# Antibody substitutions against the plasmid stabilization protein ParE

The target is plasmid stabilization system protein ParE from Dyadobacter: MEVEIRPVVVSDLAIESLENIYTYGLETFSYASATLFIEELYVRINQLSVEYFHHPICRFVPTKTGIYRNLQHGKYLVVYRVKPERVEVLNIIHSSRSPSKIKATRKIKI

The starting antibody Fv, numbered sequentially along each chain: VH: QVKLVQSGAEVKKPGASVKVSCKASGYTPFLYYVAWVRQAPGQGLEWIGEIHLINGKTNYAQKFQGRATMTADTSTSTVYMELSSLRSEDTAVYYCARWNYLNRVLRVWGQGTTVTVSS VL: DIQMTQSPSSLSASVGDRVTITCQASQDIYGYLNWYQQKPGKAPKLLIYYTDSLRSGVPSRFSGSGSGTDYTFTISSLQPEDIATYYCQQGYSKPYTFGGGTKVEIK

Predicted complex (target, then binder):
């Protein structure tokens, strides 16, 4: 079966979140644990180029078309939206954040 | 905010080697490669290669394979690029830049290091 | 290696003019195309990534478009601070090659 590849584009906010997650991991856990966690997250984000429909619709940003989805990695949610031409990673948010903070990702421009 | 600070200008003779450093101020996330790009006087940008800051994995453009060697020192957040067997056509400004693998883009650039190769 | 052919090599335009720069890849690069601005004596700055995604803080007069092998960079209304050389770069296949650059001047 031929899978439609959609390039993954990551917002400036999501890049900052990745840096903050790694920094927090280094301060809180071992170097090995923090590095493994973020390496796995990096791989999973890259895999969205083909796995964009494999993760749940984001319940905090419901739409008729269900374009907003989230990938859970540990306690973090990778909030992304699926466009015909690409996958847009909007932010990466700790799952304990308020629903309104998660919903605000809808306003992020790529 | 990540900032890249490079070592100072170098003057070398043909056949010598040069080693340029690139230090990241602030925290260095493992998600980035550091790429090296050069620019000869009056010319465009030329990709040399990249190194991963944490695991040391390198990739070199074929033109530089065997002459370029990149290393990283994670304890000082510093990357090095060494170019051997220098020729006059290696005269250029050498830039380091943060390569963002997820977006495949050079998001943050160092200030550049001028390397002059003259007899 | 993927060859990136950028046109024109230079141009001169008036303030307020629409400026268009094109970049053609020797093979499909699937939208992995970036645009950089370089002012004299300075390092390049990222403006646009993935064909048309504007970096945060970049003025909206800058835009990109294209697909396959053919990509376009546009300044909708040229400003004096836009005097620079602009480079495309493909991010699809290593080595990540650059176009030859386009020098933009105000006449």
């Amino acid at each position: 079966m031929e899978v439609e590849i959609r390039p993954v584009v990551v917002s400036d906010l999501a890049i900052e979140s990745l840096e903050n997650i790694y920094t927090y991991g280094l301060e809180t856990f071992s170097y090995a644990s923090a590095t493994l966690f973020i390496e796995e997250l990096y791989v999973r984000i890259n895999q969205l180029s083909v796995e964009y429909f494999h993760h749940p619709i984001c319940r905090f940003v419901p739409t008729k078309t269900g374009i907003y989805r989230n990938l859970q990695h540990g306690k973090y949610l990778v909030v992304y939206r699926v466009k015909p031409e690409r996958v847009e990673v909007l932010n990466i948010i700790h799952s304990s954040r308020s629903p309104s903070k998660i919903k605000a990702t809808r306003k992020i421009k790529i | 905010q990540v900032k890249l600070v490079q070592s100072g200008a170098e003057v070398k003779k043909p056949g010598a080697s040069v080693k340029v450093s690139c230090k990241a101020s602030g925290y260095t996330p493992f998600l980035y490669y550091v790429a090296w790009v050069r620019q000869a006087p009056g010319q465009g940008l030329e990709w040399i290669g990249e190194i991963h800051l944490i695991n040391g994995k390198t990739n070199y453009a074929q033109k530089f394979q065997g002459r370029a060697t990149m290393t990283a020192d994670t304890s000082t957040s510093t990357v090095y690029m060494e170019l051997s067997s220098l020729r006059s056509e290696d005269t250029a400004v050498y830039y380091c830049a943060r390569w963002n693998y997820l977006n495949r883009v050079l998001r943050v650039w160092g200030q550049g290091t001028t390397v002059t190769v003259s007899s | 290696d993927i060859q990136m052919t950028q046109s024109p090599s230079s141009l001169s335009a008036s303030v307020g003019d629409r400026v268009t720069i094109t970049c053609q890849a020797s093979q499909d690069i699937y939208g992995y195309l970036n645009w950089y601005q370089q002012k004299p004596g300075k390092a390049p700055k990222l403006l646009i990534y993935y064909t048309d995604s504007l970096r945060s803080g970049v003025p909206s007069r800058f835009s990109g478009s294209g697909s396959g092998t053919d990509y376009t960079f546009t300044i909708s209304s040229l400003q004096p601070e836009d005097i620079a050389t602009y480079y495309c770069q493909q991010g699809y296949s290593k080595p990540y090659t650059f176009g030859g650059g386009t020098k933009v001047e105000i006449k």

All structures and outcomes here were computed rather than measured, so even plausible effects on binding remain predictions.

## Design 1: heavy-chain Tyr101Phe + light-chain Ser53Thr

This pair was a poorer predicted binder than the starting antibody. It removed a hydroxyl from CDR-H3 and added a methyl group to CDR-L2. Neither antibody could be placed reliably on the target, so no contact explained the difference.

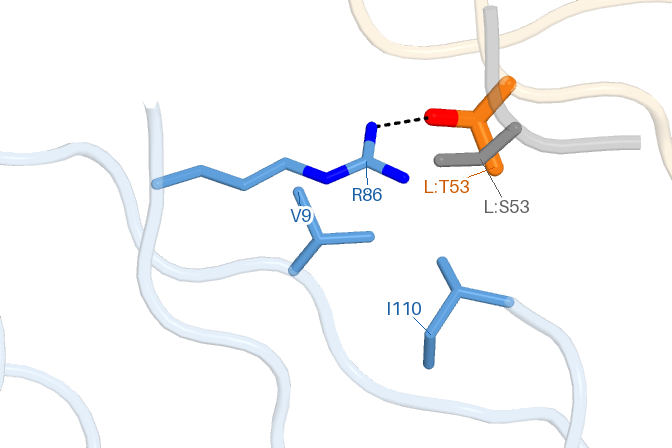
Light-chain Ser53Thr is shown with the old side chain in gray, the new one in orange, and target Val9, Arg86 and Ile110 in blue. These views use one predicted model apiece and draw its polar contacts as dashes; the text goes by what most predictions agree on, which may be fewer bonds.

## Design 2: heavy-chain Leu102Lys + light-chain Tyr49Asp

Predicted binding was weaker than for the start. Charged side chains replaced a CDR-H3 leucine and a framework tyrosine. Losing hydrophobic surface may have mattered, but the binding mode remained uncertain.

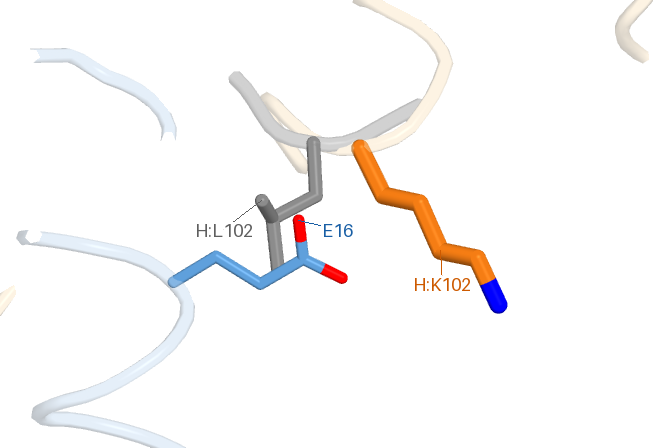
Heavy-chain Leu102Lys is shown with target Glu16, the old binder laid onto the new pose.

## Design 3: light-chain Tyr32Asp

Predicted affinity fell below that of the start. A small acid replaced an aromatic ring in CDR-L1, again without a dependable model of the complex to say why this hurt.

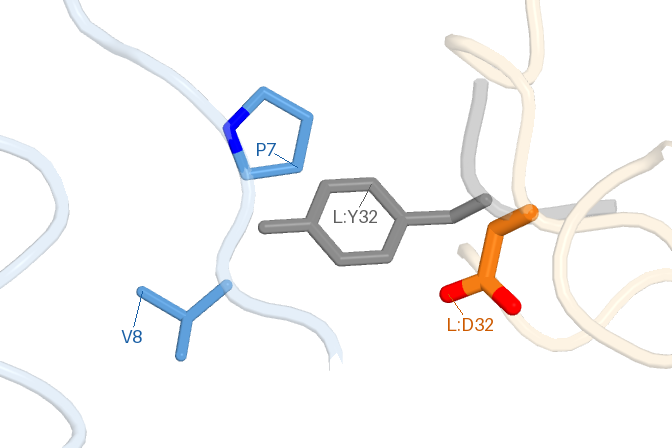
Light-chain Tyr32Asp is shown with target Pro7 and Val8.

## Design 4: heavy-chain Ile54Phe + Asn100Arg

The combination was computed to be unfavorable. Both side chains grew, in CDR-H2 and CDR-H3 respectively, and the second gained a positive charge. The antibody's placement was still unresolved, and the start remained the best design so far.

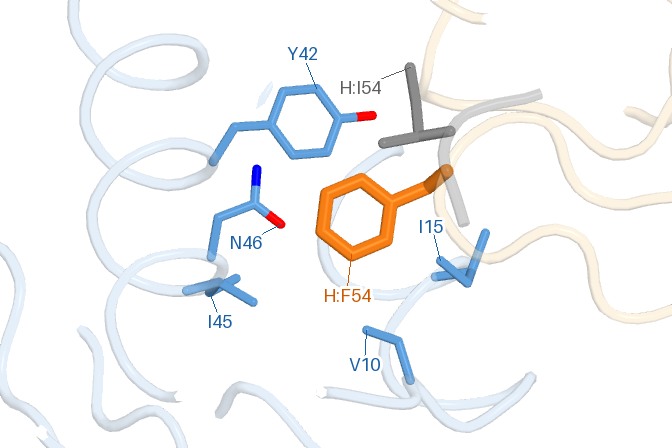
Heavy-chain Ile54Phe is shown with target Val10, Ile15 and Tyr42, the old binder laid onto the new pose.

## Design 5: heavy-chain Ile54Val + Asn100Gln

Predicted binding was much stronger, and this became the best design so far. A credible binding mode appeared, in which heavy-chain Val54 grazed target Tyr31 and heavy-chain Gln100 rested against target Ile15. Glutamine is a methylene longer than asparagine, which may have helped it reach that hydrophobic side chain, although neither substitution was tested alone.

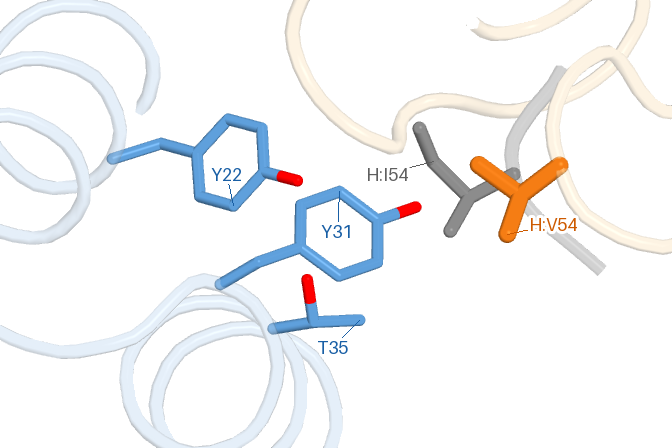
Heavy-chain Ile54Val is shown with target Tyr22, Tyr31 and Thr35.

## Design 6: heavy-chain Thr28Glu + Leu102Pro

This was a far poorer predicted binder than design 5. Heavy-chain Thr28, in CDR-H1, had only brushed target Tyr22, whereas heavy-chain Leu102 had nestled against target Val10 and Tyr42. Afterward the complex could no longer be modelled reliably. Losing the leucine's hydrophobic fit was the likelier cause, though the added charge may have contributed.

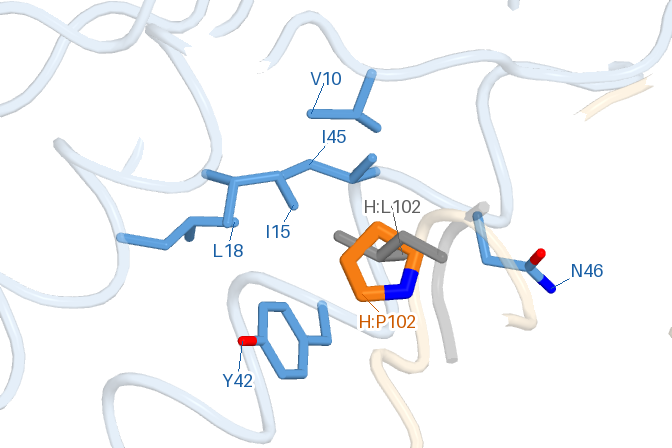
Heavy-chain Leu102Pro is shown with target Val10, Tyr42 and Ile45.

## Design 7: heavy-chain Phe30Leu + Gln100Leu

Predicted affinity was lower than for design 5. In CDR-H1, Phe30 had lain against target Ile38, Glu39 and Tyr42, while its replacement met target Tyr22 and Ile38. Heavy-chain Leu100 kept the contact with target Ile15, but nearby Leu102 lost its hold on target Val10. One reading is that the new leucines disturbed the seating of CDR-H3.

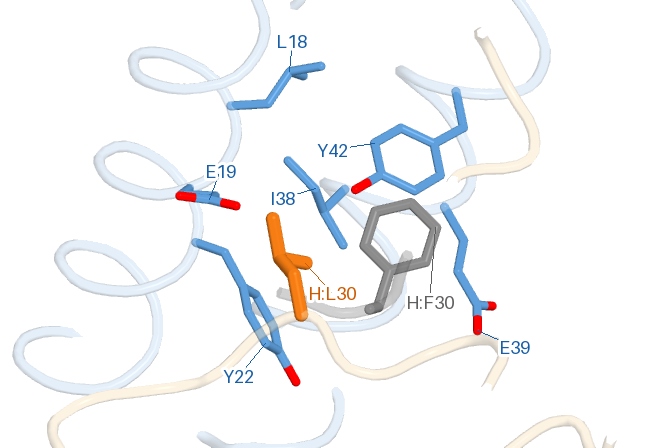
Heavy-chain Phe30Leu is shown with target Tyr22, Ile38, Glu39 and Tyr42.

## Design 8: heavy-chain Phe30Glu + light-chain Tyr32Trp

The pair was computed to be favorable and replaced design 5 as the best design so far. Heavy-chain Glu30 gave up the phenylalanine's packing and sat near target Glu39, where like charges should repel. Light-chain Trp32 extended the tyrosine's faint contact with target Pro7 to Val8. The larger ring may have helped, but these contacts did not readily explain the gain.

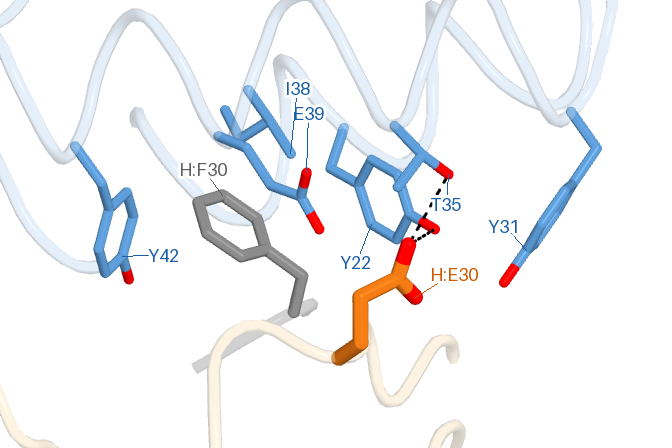
Heavy-chain Phe30Glu is shown with target Tyr31, Ile38, Glu39 and Tyr42.

## Design 9: heavy-chain Tyr27Thr + Arg98Met

Predicted binding was about the same as for design 8, which was kept. Heavy-chain position 27 exchanged glancing contacts with target Thr23 and Leu26 for a backbone hydrogen bond to Thr23. At the base of CDR-H3, methionine lost the arginine's marginal contact with target Glu19. Either both changes mattered little or they offset each other.

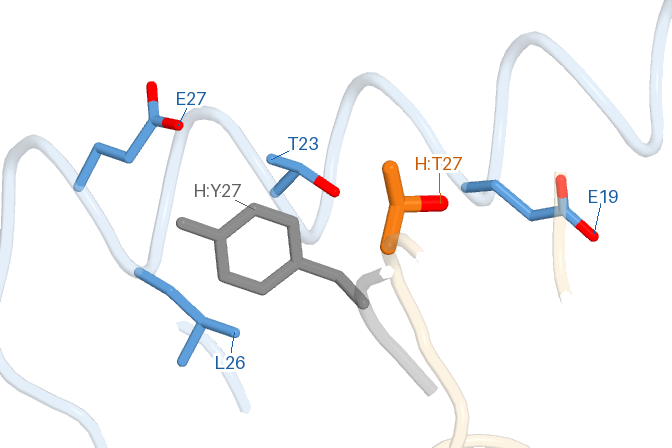
Heavy-chain Tyr27Thr is shown with target Thr23, Leu26 and Glu27.

## Design 10: heavy-chain Gln100Ile

This single substitution made predicted binding much weaker. Where glutamine had packed against target Ile15, isoleucine scarcely reached it, and a new salt bridge from heavy-chain Arg107 to target Glu19 did not compensate. Isoleucine branches close to the backbone and lacks an amide, so the site seemed to need glutamine's shape or polarity more than added hydrophobicity.

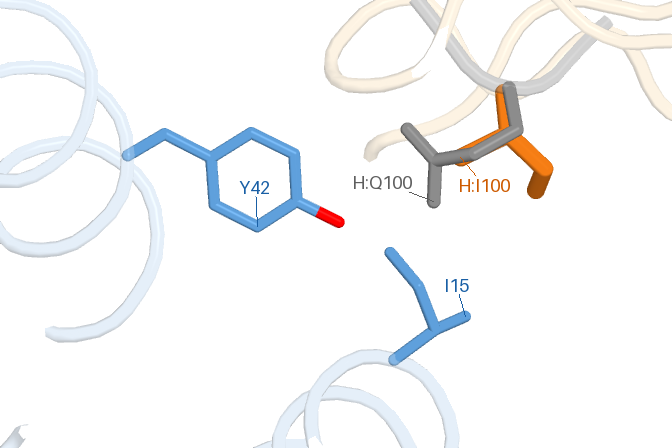
Heavy-chain Gln100Ile is shown with target Ile15 and Tyr42.

## Design 11: heavy-chain Glu30Tyr + Gln100Tyr

Predicted affinity was far lower than for design 8. Locally the contacts looked attractive: heavy-chain Tyr30 replaced the charge repulsion with packing against target Tyr22, Thr35, Ile38 and Glu39, while heavy-chain Tyr100 kept target Ile15 and hydrogen-bonded to Glu19. However, light-chain Arg55 lost its salt bridge to target Asp12. The added bulk may have shifted the antibody at the expense of that distant pairing.

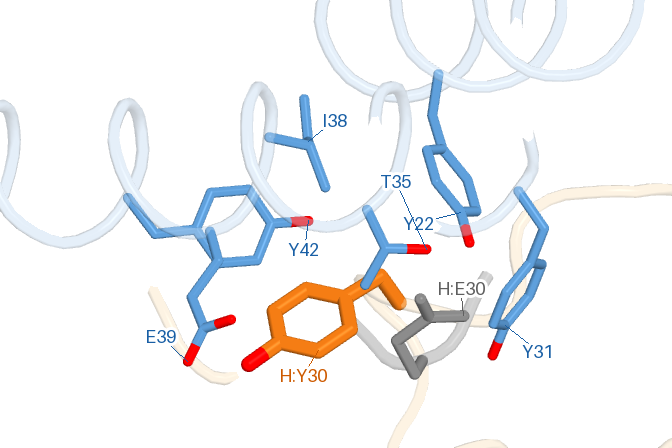
Heavy-chain Glu30Tyr is shown with target Tyr22, Thr35, Ile38 and Glu39.

## Design 12: heavy-chain Tyr27Trp + light-chain Tyr49Phe

These substitutions gave a poorer predicted binder than design 8. Heavy-chain Trp27 lost the tyrosine's light contacts, although neighboring Thr28 settled against target Tyr22. Light-chain Phe49 still met target Val9 and also reached Ile110, but without a hydroxyl it could not hydrogen-bond to the backbone of target Val10. That missing bond to the strand was a plausible cost.

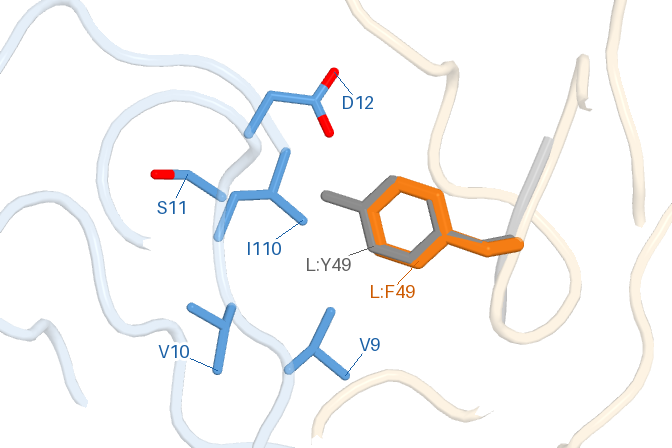
Light-chain Tyr49Phe is shown with target Val9, Val10 and Ile110.

## Design 13: heavy-chain Leu31Lys + Arg107Lys

The pair was computed to be highly unfavorable. In CDR-H1, Lys31 lost the leucine's slight contact with target Tyr42. In CDR-H3, Lys107 preserved the salt bridge to target Asp12 but not the packing against Ile15, and light-chain Arg55 also lost Asp12. Arginine's broad, flat end may supply a fit that charge alone cannot, though its effect was not isolated.

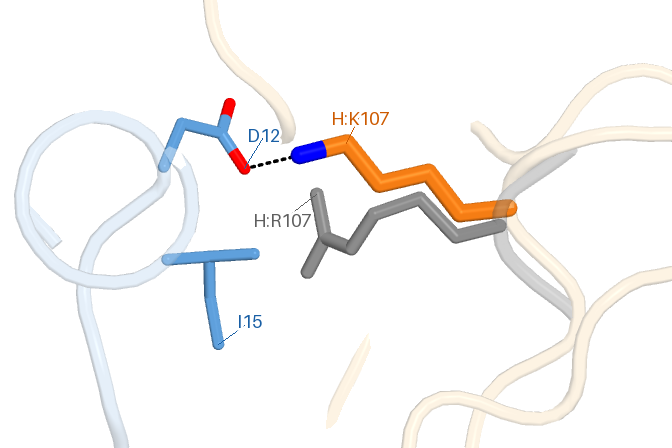
Heavy-chain Arg107Lys is shown with target Asp12 and Ile15.

## Design 14: heavy-chain Glu30Tyr + light-chain Ser56Thr

Predicted affinity was essentially unchanged, and design 8 stayed. Heavy-chain Tyr30 removed the repulsion with target Glu39 but only skimmed Thr35. In CDR-L2, Thr56 reproduced the serine's packing and hydrogen bonds with target Asp12, as suits another small hydroxyl side chain. Tolerance of Tyr30 here suggested that heavy-chain Gln100Tyr had been the main liability in design 11.

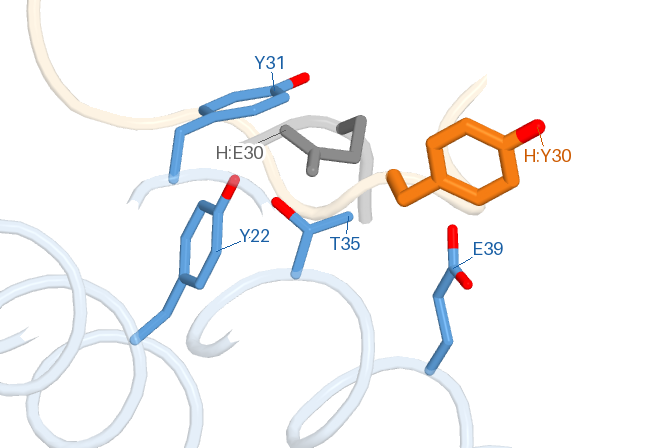
Heavy-chain Glu30Tyr is shown with target Tyr31, Thr35 and Glu39.

## Design 15: heavy-chain Pro29Glu

The substitution was computed to be roughly neutral and was not carried forward. The CDR-H1 proline had made no lasting target contact. Glutamate lay against target Glu19, bringing like charges together, while heavy-chain Leu31 gained packing with target Glu39. Extra contact and repulsion may have cancelled.

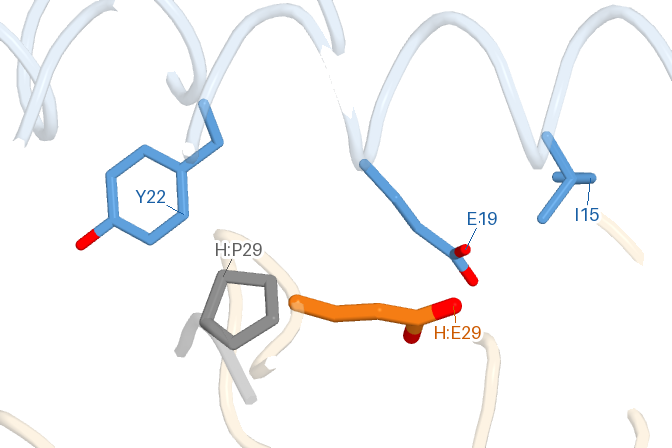
Heavy-chain Pro29Glu is shown with target Ile15, Glu19 and Tyr22.

## Design 16: heavy-chain Pro29Phe + light-chain Ser53Arg

Predicted binding was much weaker than for design 8. Heavy-chain Phe29 made new contacts with target Tyr22, Ile38 and Tyr42. Light-chain Arg53 kept target Ile110 but lost the serine's hydrogen bond to target Arg86, an unsuitable partner for another positive charge.

Although light-chain Tyr49 gained a hydrogen bond to target Asp12, it left target Val9. Light-chain Arg55 also lost target Asp12, and heavy-chain Arg107 slipped off target Ile15. Either substitution could have caused this wider disruption.

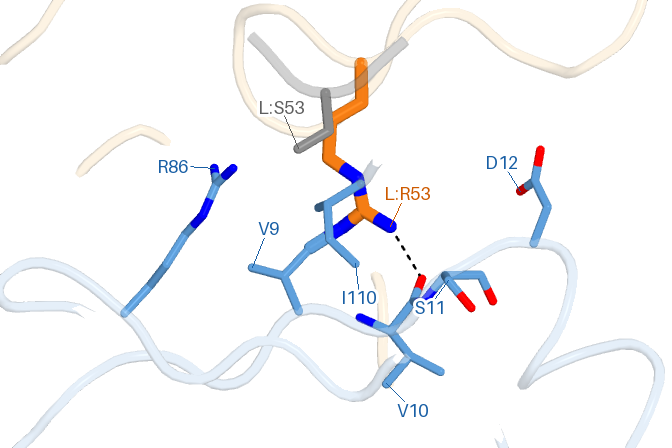
Light-chain Ser53Arg is shown with target Val9, Asp12, Arg86 and Ile110.

## Design 17: light-chain Trp32Arg

Predicted affinity dropped sharply. Arginine traded the ring's light contacts with target Pro7 and Val8 for a hydrogen bond to the Val8 backbone. Heavy-chain Leu31 gained target Tyr22, but the salt bridge between light-chain Arg55 and target Asp12 disappeared again. Together with design 3, this suggested that the nonpolar patch suits an aromatic ring better than either charge.

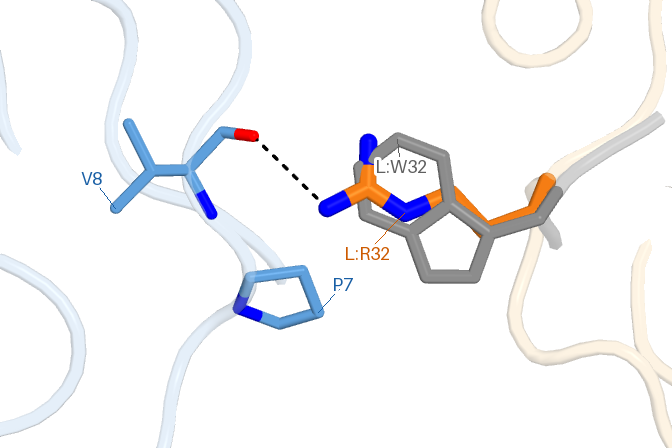
Light-chain Trp32Arg is shown with target Pro7 and Val8.

## Design 18: heavy-chain Tyr101Pro

This was a better predicted binder than design 8 and became the best design so far. Both tyrosine and proline rested against target Tyr42, so the contacts alone did not explain the gain. Proline may have stiffened CDR-H3 in a suitable shape while still presenting a nonpolar face to the target's ring.

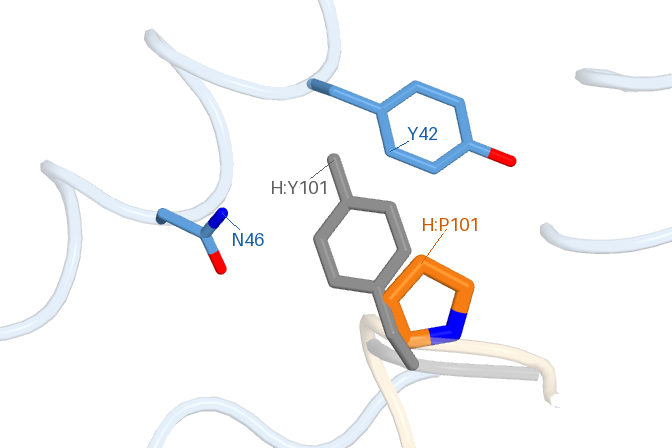
Heavy-chain Tyr101Pro is shown with target Tyr42 and Asn46.

## The overall best design

Design 18 was the best overall, with a confidently modelled interface and much stronger predicted binding than the start. It carried heavy-chain Phe30Glu + Ile54Val + Asn100Gln + Tyr101Pro and light-chain Tyr32Trp.

Its sequence was: VH: QVKLVQSGAEVKKPGASVKVSCKASGYTPELYYVAWVRQAPGQGLEWIGEIHLVNGKTNYAQKFQGRATMTADTSTSTVYMELSSLRSEDTAVYYCARWQPLNRVLRVWGQGTTVTVSS VL: DIQMTQSPSSLSASVGDRVTITCQASQDIYGWLNWYQQKPGKAPKLLIYYTDSLRSGVPSRFSGSGSGTDYTFTISSLQPEDIATYYCQQGYSKPYTFGGGTKVEIK

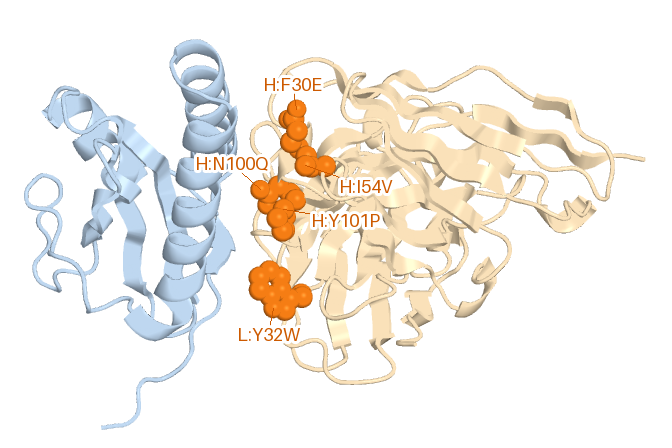
The final complex is shown with the target in pale blue, the binder in pale orange, and side chains that differ from the start as orange spheres.

## What the predictions favored against ParE

Around target Tyr42, the predictions favored nonpolar packing with well-placed polar groups. Heavy-chain Leu31, Pro101 and Leu102 lay against that ring, with Leu31 also covering target Tyr22, Ile38 and Glu39, and Leu102 reaching target Val10 and Ile45. Heavy-chain Tyr32 and Gln100 hydrogen-bonded to it. Glutamine, which also met target Ile15, was the preferred residue at heavy-chain position 100.

Target Asp12 called for positive charges and hydrogen-bond donors, supplied by heavy-chain Arg107, light-chain Arg55 and a serine or threonine at light-chain position 56. Every design that lost the Arg55 salt bridge was a far poorer predicted binder.

Along the target strand, light-chain Tyr49 and Tyr50 covered Val9, while light-chain Tyr49 and heavy-chain Asn103 hydrogen-bonded to the Val10 backbone. Target Arg86 was matched by an acid and a small hydroxyl, light-chain Asp52 and Ser53.

Heavy-chain positions 29 and 30 tolerated some variation. The predictions argued against charge at light-chain position 32, isoleucine at heavy-chain position 100 and, less certainly, replacing heavy-chain Leu102 or Arg107 or light-chain Tyr49 or Ser53. Above all, they disfavored new local contacts that came at the cost of the pairing with target Asp12.